Researcher: The target is a bacterial MBL fold metallo-hydrolase: MLTDAERGEAVLVDAPHFVKEEIEPELERKQCSLVGLLLTHGHYDHMGGAASIQKMEVPVWGHKDDRDLYEDPARMAPYAYPPGLELEAVHVDHWIDEGDSFELMGLNWKVRHTPGHCPGNVYFYVPQLESVFVGDTLFAGGIGRWDLPGGDGELLQQMIKQRIYSLDEGVKVFPGHGPQTTVGQEKATNPYVQG

The starting nanobody, numbered sequentially, is: AVQLQASGGGFVQPGGSLRLSCAASGFTFSDYSMGWFRQAPGKEREFVSAINRDGDKAYYADSVKGRFTISRDNSKNTVYLQMNSLRAEDTATYYCAADEFRDDGGFRFDYWGQGTQVTVSS

In silico complex, binder last:
Amino acid sequence: MLTDAERGEAVLVDAPHFVKEEIEPELERKQCSLVGLLLTHGHYDHMGGAASIQKMEVPVWGHKDDRDLYEDPARMAPYAYPPGLELEAVHVDHWIDEGDSFELMGLNWKVRHTPGHCPGNVYFYVPQLESVFVGDTLFAGGIGRWDLPGGDGELLQQMIKQRIYSLDEGVKVFPGHGPQTTVGQEKATNPYVQG
Amino acid sequence: AVQLQASGGGFVQPGGSLRLSCAASGFTFSDYSMGWFRQAPGKEREFVSAINRDGDKAYYADSVKGRFTISRDNSKNTVYLQMNSLRAEDTATYYCAADEFRDDGGFRFDYWGQGTQVTVSS
Repeated sequence: MLTDAERGEAVLVDAPHFVKEEIEPELERKQCSLVGLLLTHGHYDHMGGAASIQKMEVPVWGHKDDRDLYEDPARMAPYAYPPGLELEAVHVDHWIDEGDSFELMGLNWKVRHTPGHCPGNVYFYVPQLESVFVGDTLFAGGIGRWDLPGGDGELLQQMIKQRIYSLDEGVKVFPGHGPQTTVGQEKATNPYVQG
Repeated sequence: AVQLQASGGGFVQPGGSLRLSCAASGFTFSDYSMGWFRQAPGKEREFVSAINRDGDKAYYADSVKGRFTISRDNSKNTVYLQMNSLRAEDTATYYCAADEFRDDGGFRFDYWGQGTQVTVSS
């Protein structure tokens, strides 16, 4: 969750289950209102809490190629852990696509479509913060899975090279899982995709 | 205990072919994705190829695409790498690896075999 105390605003990138309960104390402590939920992709562990956030009257951004997952997340039930996890649908308010940009919390959010882990993965690049939120494409020393439904390992490799490694090497990478890294670090050392 | 036994390496001239094999034991082979990596002296280990559990999806590093083919035989618990049109830059120790499923969305190999040496020299 990103916050701006002077604006009294916050933005959330992805919403796992119970994320509302985790962020509400911080929103109260910092006296911020959540002004947007930005979804990197439609897998259950990134959108499972999205309906709960939306009930707080927070607009939701997502890519149309994961519409099926947002509108019917039960499609992921065979892969969801723990078994029997509740998978509530979310209504996407703003369908985003390759090359879109928008202003939120006084920041410029630039979108690129980065399929391969799933059809609708996007990244959100924030130049003012020298930061990119990549979902499940590039990890510190790893990459996203390509062997789930809708996955394509060759496309994932291509998207990382063309759309993530083309960013300035000092850009901080915030993956969907695991620790942060940088574009330069992964270009130099990632064993799965070389720069 | 998980064991991955790679074999089939050797010396070959540029343009030649080799077929690597990796026999697996100690886990249910058909439940794992399999991959090949290589490491040349003084370089970091790099990805070569991976294949899913059923063998119907594979992907390759750009440097080997069109020349190498990964396959698997789940009845023999074995993954293969057919290497054609070999070049000097393909010289490396080749490792097979098994992907343990994680619920964290990552594609990472935790189980690694001993390597087999491939040397391509003119």

Modeller: All structures and binding effects here are computed predictions, not laboratory measurements.

Researcher: With binder changes Ala50→Leu and Arg108→Asn, how does binding compare with the start, our template?

Modeller: Predicted binding is about the same, so the template stays. In CDR2, leucine rests against target Trp146 as alanine does, its extra bulk finding no new partner. In CDR3, Asn108 gives up only a faint contact with target Tyr192.

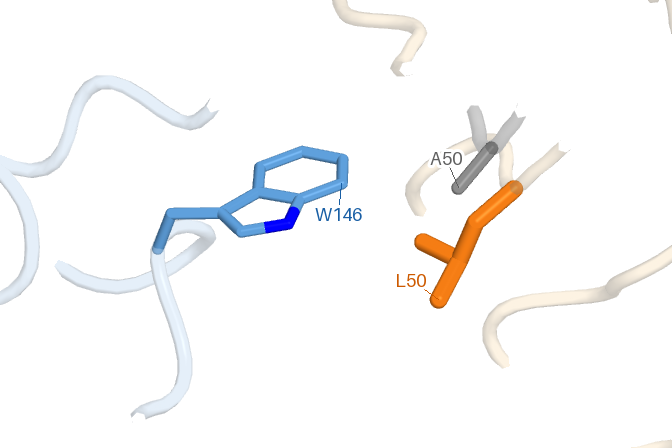
Ala50→Leu beside target Trp146, with the old side chain gray, the new one orange and target residues blue. Each close-up shows one of several predicted models, with close polar atoms joined by dashes; the text counts only contacts that most of the models share.

Researcher: Is it a worse binder after Ala50→Met?

Modeller: No, it is predicted to bind better and becomes the template. Methionine keeps target Trp146 and also reaches Tyr192. Its long, flexible, nonpolar side chain probably suits the space between these aromatic rings.

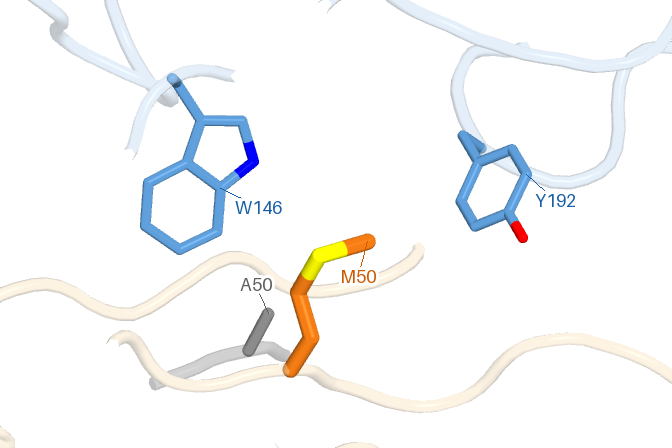
Ala50→Met with target Trp146 and Tyr192.

Researcher: Is Phe101→Ile with Phe109→Asn, both in CDR3, affinity-enhancing, affinity-reducing or neutral?

Modeller: Affinity-reducing, by prediction. Phe101 lies against target Arg145 and Leu148, whereas isoleucine retains only Arg145. Binder Asn109 adds hydrogen bonds to target Tyr192, but binder Ser33 loses its bond to target Asp147. Neither change can be blamed alone.

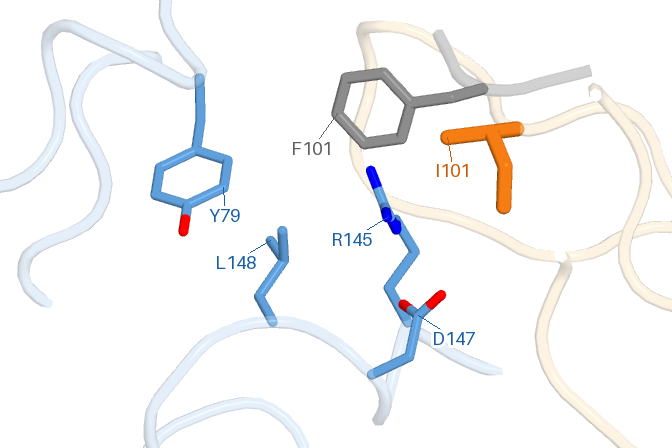
Phe101→Ile with target Arg145 and Leu148.

Researcher: Is Phe107→Ile better, worse or the same for binding?

Modeller: Worse, in the model. This CDR3 ring covers target Arg145, Trp146 and Asp147. Isoleucine keeps Arg145 but trades the others for Ile143 and Tyr192, while binder Met50 loses that tyrosine. A flat ring may fit this loop better than a branched chain.

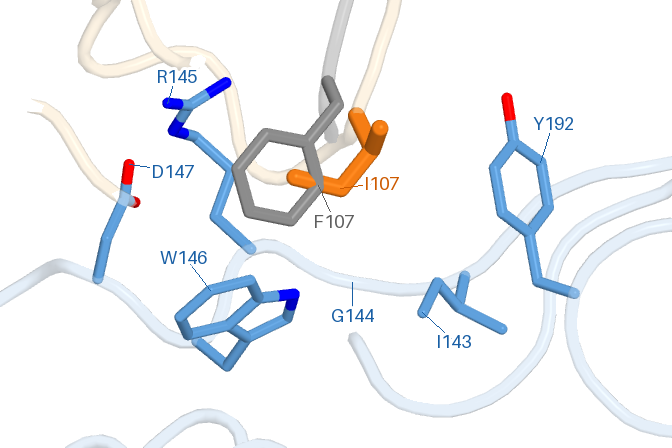
Phe107→Ile with target Ile143, Arg145, Trp146 and Tyr192.

Researcher: Does Phe101→Asp reduce the binder's hold?

Modeller: Yes, the predicted hold falls sharply, and no reliable pose emerges. A short carboxylate is presumably a poor replacement for a ring lying against target Leu148, even with positively charged Arg145 nearby.

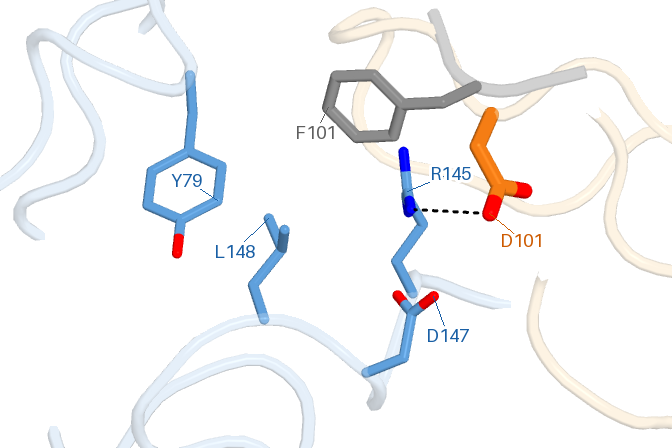
Phe101→Asp with target Arg145, Asp147 and Leu148.

Researcher: Gly106→Arg in CDR3: keep or toss?

Modeller: Either; predicted binding is about level, so the template retains glycine. Arginine preserves the backbone hydrogen bond to target Arg145 and adds packing against Phe139 and His177, without evident benefit.

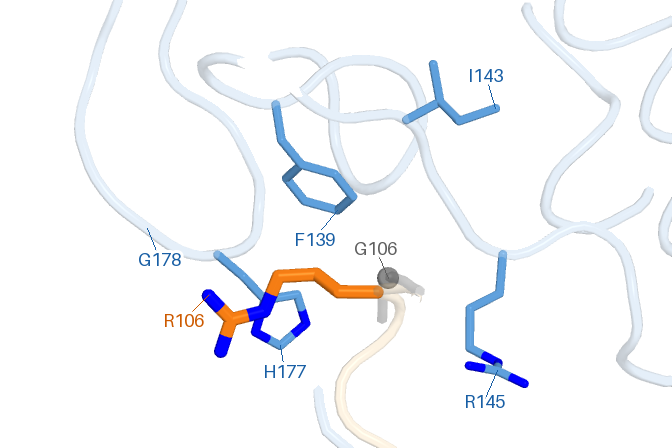
Gly106→Arg with target Phe139, Arg145 and His177.

Researcher: How does the variant with Lys57→Gln and Gly106→Tyr bind?

Modeller: More weakly than the template, by prediction. In CDR2, Gln57 still touches target Trp146 but lacks lysine's hydrogen bond to the Gly151 backbone. Binder Tyr106 meets target Phe139 and His177 but drops the bond to Arg145. Either loss could matter.

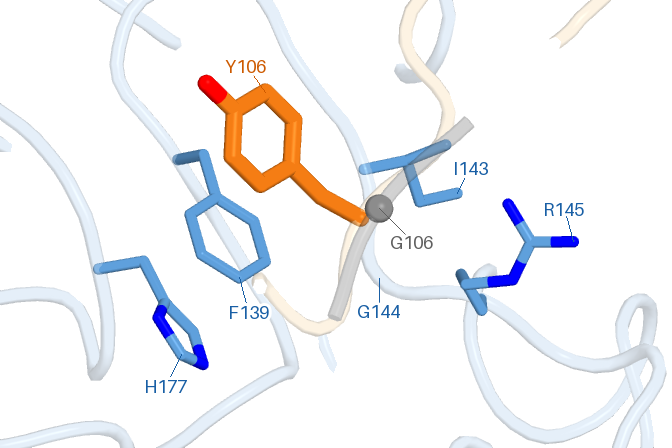
Gly106→Tyr with target Phe139, Arg145 and His177.

Researcher: Is it a worse binder after Asp99→Pro and Phe101→Pro?

Modeller: Yes, far worse as modelled, with no dependable pose. Asp99's salt bridge to target Arg145 is removed, along with the ring that packs against Arg145 and Leu148. Two prolines might also distort CDR3, but this step cannot separate those effects.

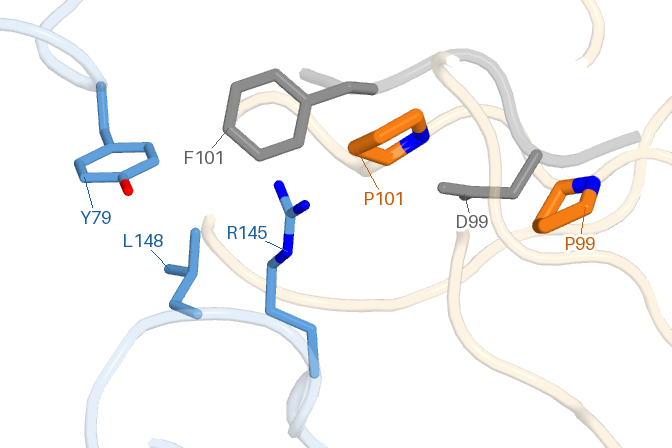
Asp99→Pro and Phe101→Pro with target Arg145 and Leu148.

Researcher: How would you classify Tyr59→Pro in CDR2?

Modeller: As affinity-reducing in the prediction. Tyrosine spans target Ile143, Trp146, Gly153, Gln157 and Tyr192, and hydrogen-bonds to the Tyr192 backbone. Proline reaches only Trp146, Gly153 and Glu154, and binder Asp62 and Lys65 lose their bonds to target Gln157. Proline's short reach or constrained backbone may be responsible.

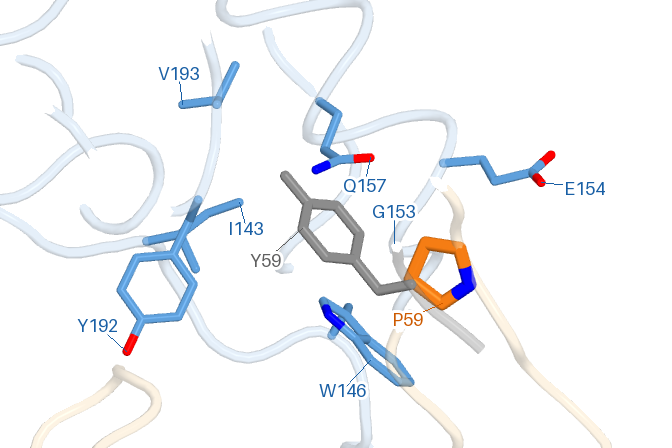
Tyr59→Pro with target Trp146, Gly153, Gln157 and Tyr192.

Researcher: Is Phe107→Tyr better, worse or the same?

Modeller: Far worse for predicted binding; the model cannot place the binder with confidence. Only a hydroxyl is added, so the ring's site against target Arg145, Trp146 and Asp147 may lack room or a partner for that polar group.

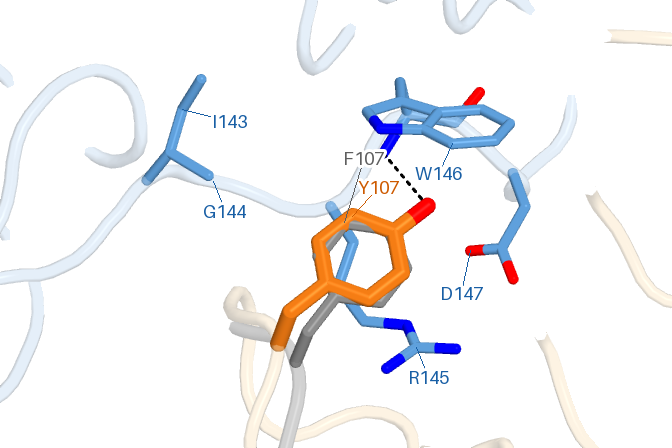
Phe107→Tyr with target Arg145, Trp146 and Asp147.

Researcher: Do Phe101→Leu and Asp104→Ile, both in CDR3, loosen the hold?

Modeller: No, the predicted hold becomes much firmer, and both enter the template. Leu101 keeps target Arg145 and Leu148 and adds Tyr79. Binder Asp104 offers a backbone hydrogen bond to target His177, whereas isoleucine nestles against His43, Tyr44, Asp45 and Leu148. Broader nonpolar packing plausibly explains the gain, though the credit cannot be divided. Meanwhile, binder Met50 loses target Tyr192.

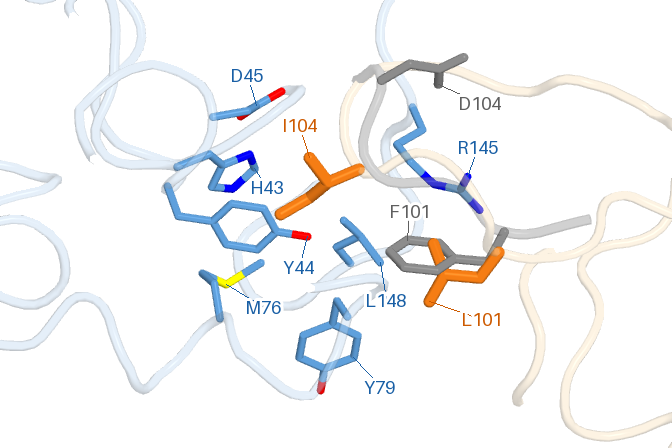
Phe101→Leu and Asp104→Ile with target His43, Tyr44, Tyr79 and Leu148, the old binder overlaid on the new pose.

Researcher: Asp103→Pro with Ile104→Leu: keep or toss?

Modeller: Toss; predicted binding worsens greatly. Proline loses Asp103's backbone bond to target Arg145 and only grazes Tyr44 and Tyr79. Leucine retains target Tyr44 and Asp45 but misses His43 and Leu148. Loop geometry, side-chain shape or both could be at fault.

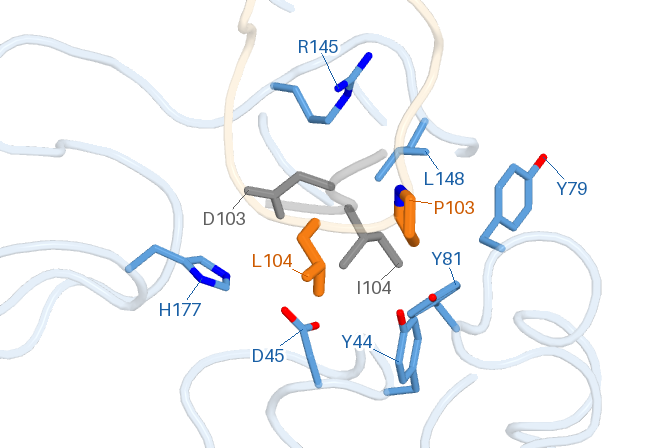
Asp103→Pro and Ile104→Leu with target Tyr44, Asp45, Arg145 and Leu148.

Researcher: How does Met50→Tyr with Gly106→Lys compare with the template?

Modeller: It is expected to bind far more weakly. Tyr50 keeps target Trp146 and adds a hydrogen bond to Asp147; binder Lys106 keeps the bond to target Arg145 and adds Phe139. However, binder Arg53 and Lys57 lose their bonds to the target backbone, perhaps because the bulkier residues shift CDR2.

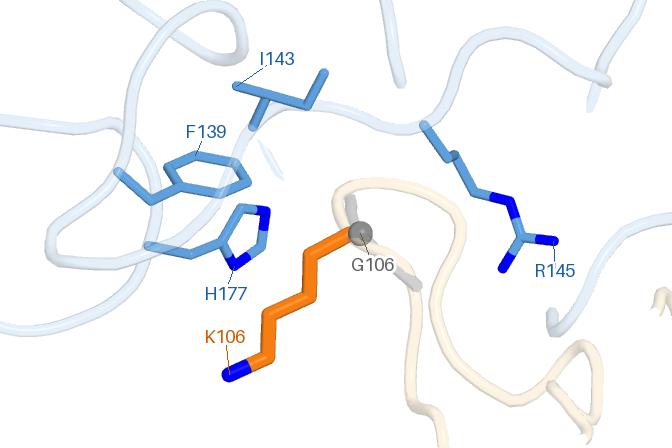
Gly106→Lys with target Phe139 and Arg145.

Researcher: Is binding worse after Ala58→Asn and Leu101→Glu?

Modeller: Yes, much worse by prediction. CDR2 position 58 hardly meets the target either way. Glu101 loses target Tyr79 and Leu148 and puts a negative charge near Asp147. That echoes aspartate at 101, making glutamate the likelier cause.

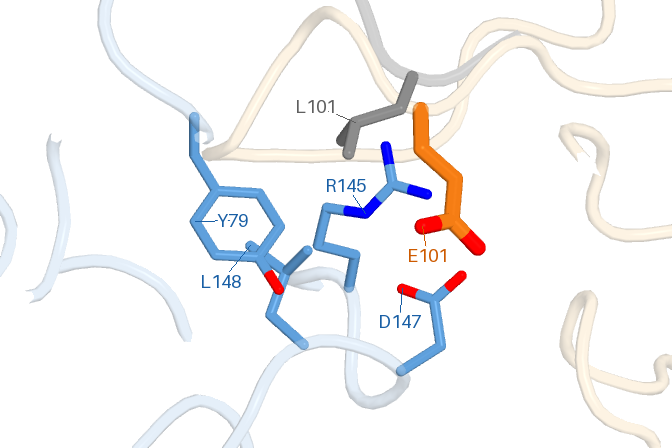
Leu101→Glu with target Tyr79, Asp147 and Leu148.

Researcher: Is Met50→Ala affinity-enhancing, affinity-reducing or neutral?

Modeller: Roughly neutral as computed, so methionine stays. Both residues touch target Trp146. Methionine no longer reaches Tyr192 in this template, which may explain why its earlier advantage disappears.

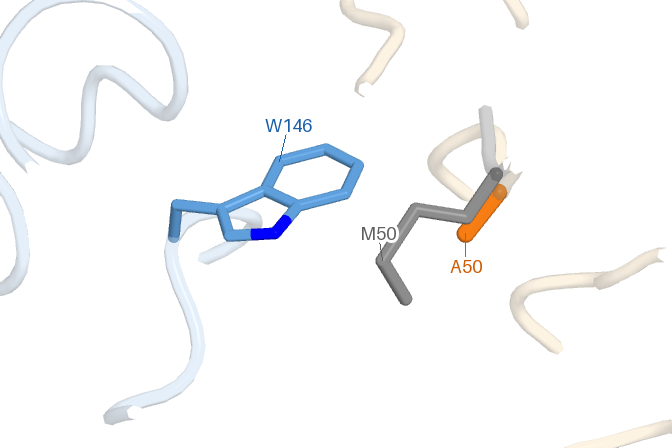
Met50→Ala with target Trp146.

Researcher: Is Ser33→Thr with Tyr59→Ile better, worse or the same?

Modeller: Better for predicted binding, and both join the template. In CDR1, threonine preserves serine's hydrogen bond to target Asp147. Binder Ile59 gives up target Ile143 and Tyr192, gains Glu154, and keeps Trp146, Gly153 and, unlike proline, Gln157. Framework Phe47 gains packing against target Pro191. These contacts do not clearly explain the improvement or single out either change.

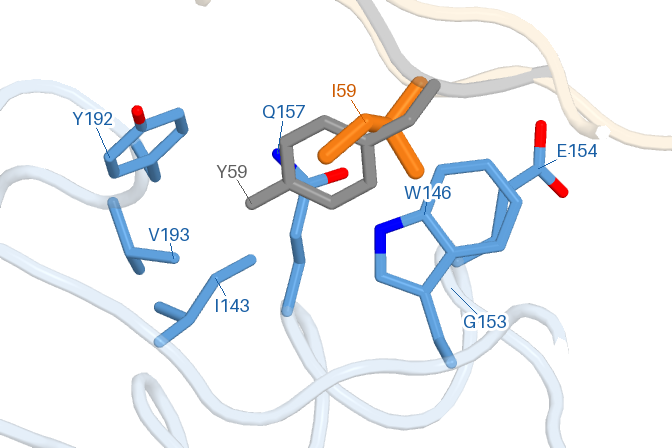
Tyr59→Ile with target Trp146, Gly153, Glu154 and Gln157.

Researcher: Which design ranks best overall?

Modeller: The one carrying Ser33→Thr, Ala50→Met, Tyr59→Ile, Phe101→Leu and Asp104→Ile, predicted to bind far better than the start: AVQLQASGGGFVQPGGSLRLSCAASGFTFSDYTMGWFRQAPGKEREFVSMINRDGDKAIYADSVKGRFTISRDNSKNTVYLQMNSLRAEDTATYYCAADELRDIGGFRFDYWGQGTQVTVSS

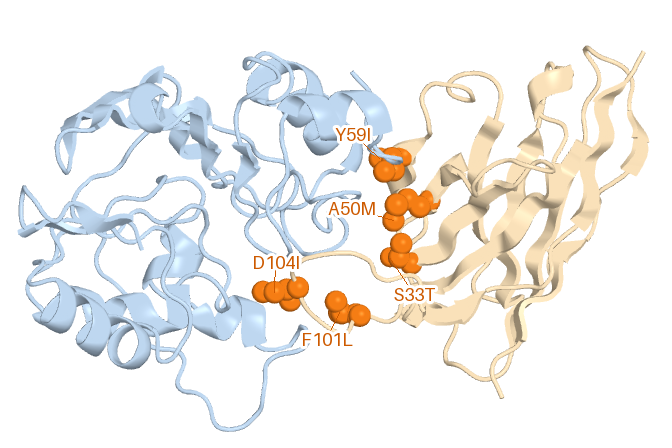
The final complex, with the target pale blue, the binder pale orange and side chains that differ from the start as orange spheres.

Researcher: What does this target want from a binder?

Modeller: The predictions favor nonpolar CDR3 side chains fitted around the target loop from Arg145 to Leu148. That means phenylalanine at binder position 107, and leucine at 101 paired with isoleucine at 104, which extends to target His43 and Tyr44. The best design also holds target Arg145 through binder Asp99's salt bridge and the backbones of Gly105 and Gly106, and target Asp147 through a small hydroxyl side chain at 33. In CDR2, Met50 and Ile59 cover target Trp146, though methionine's benefit depends on context.

They disfavor acidic residues at 101, isoleucine or tyrosine at 107, and proline at 59; the paired changes that put proline in CDR3 also fare badly. Extra contacts from position 106 bring no predicted gain.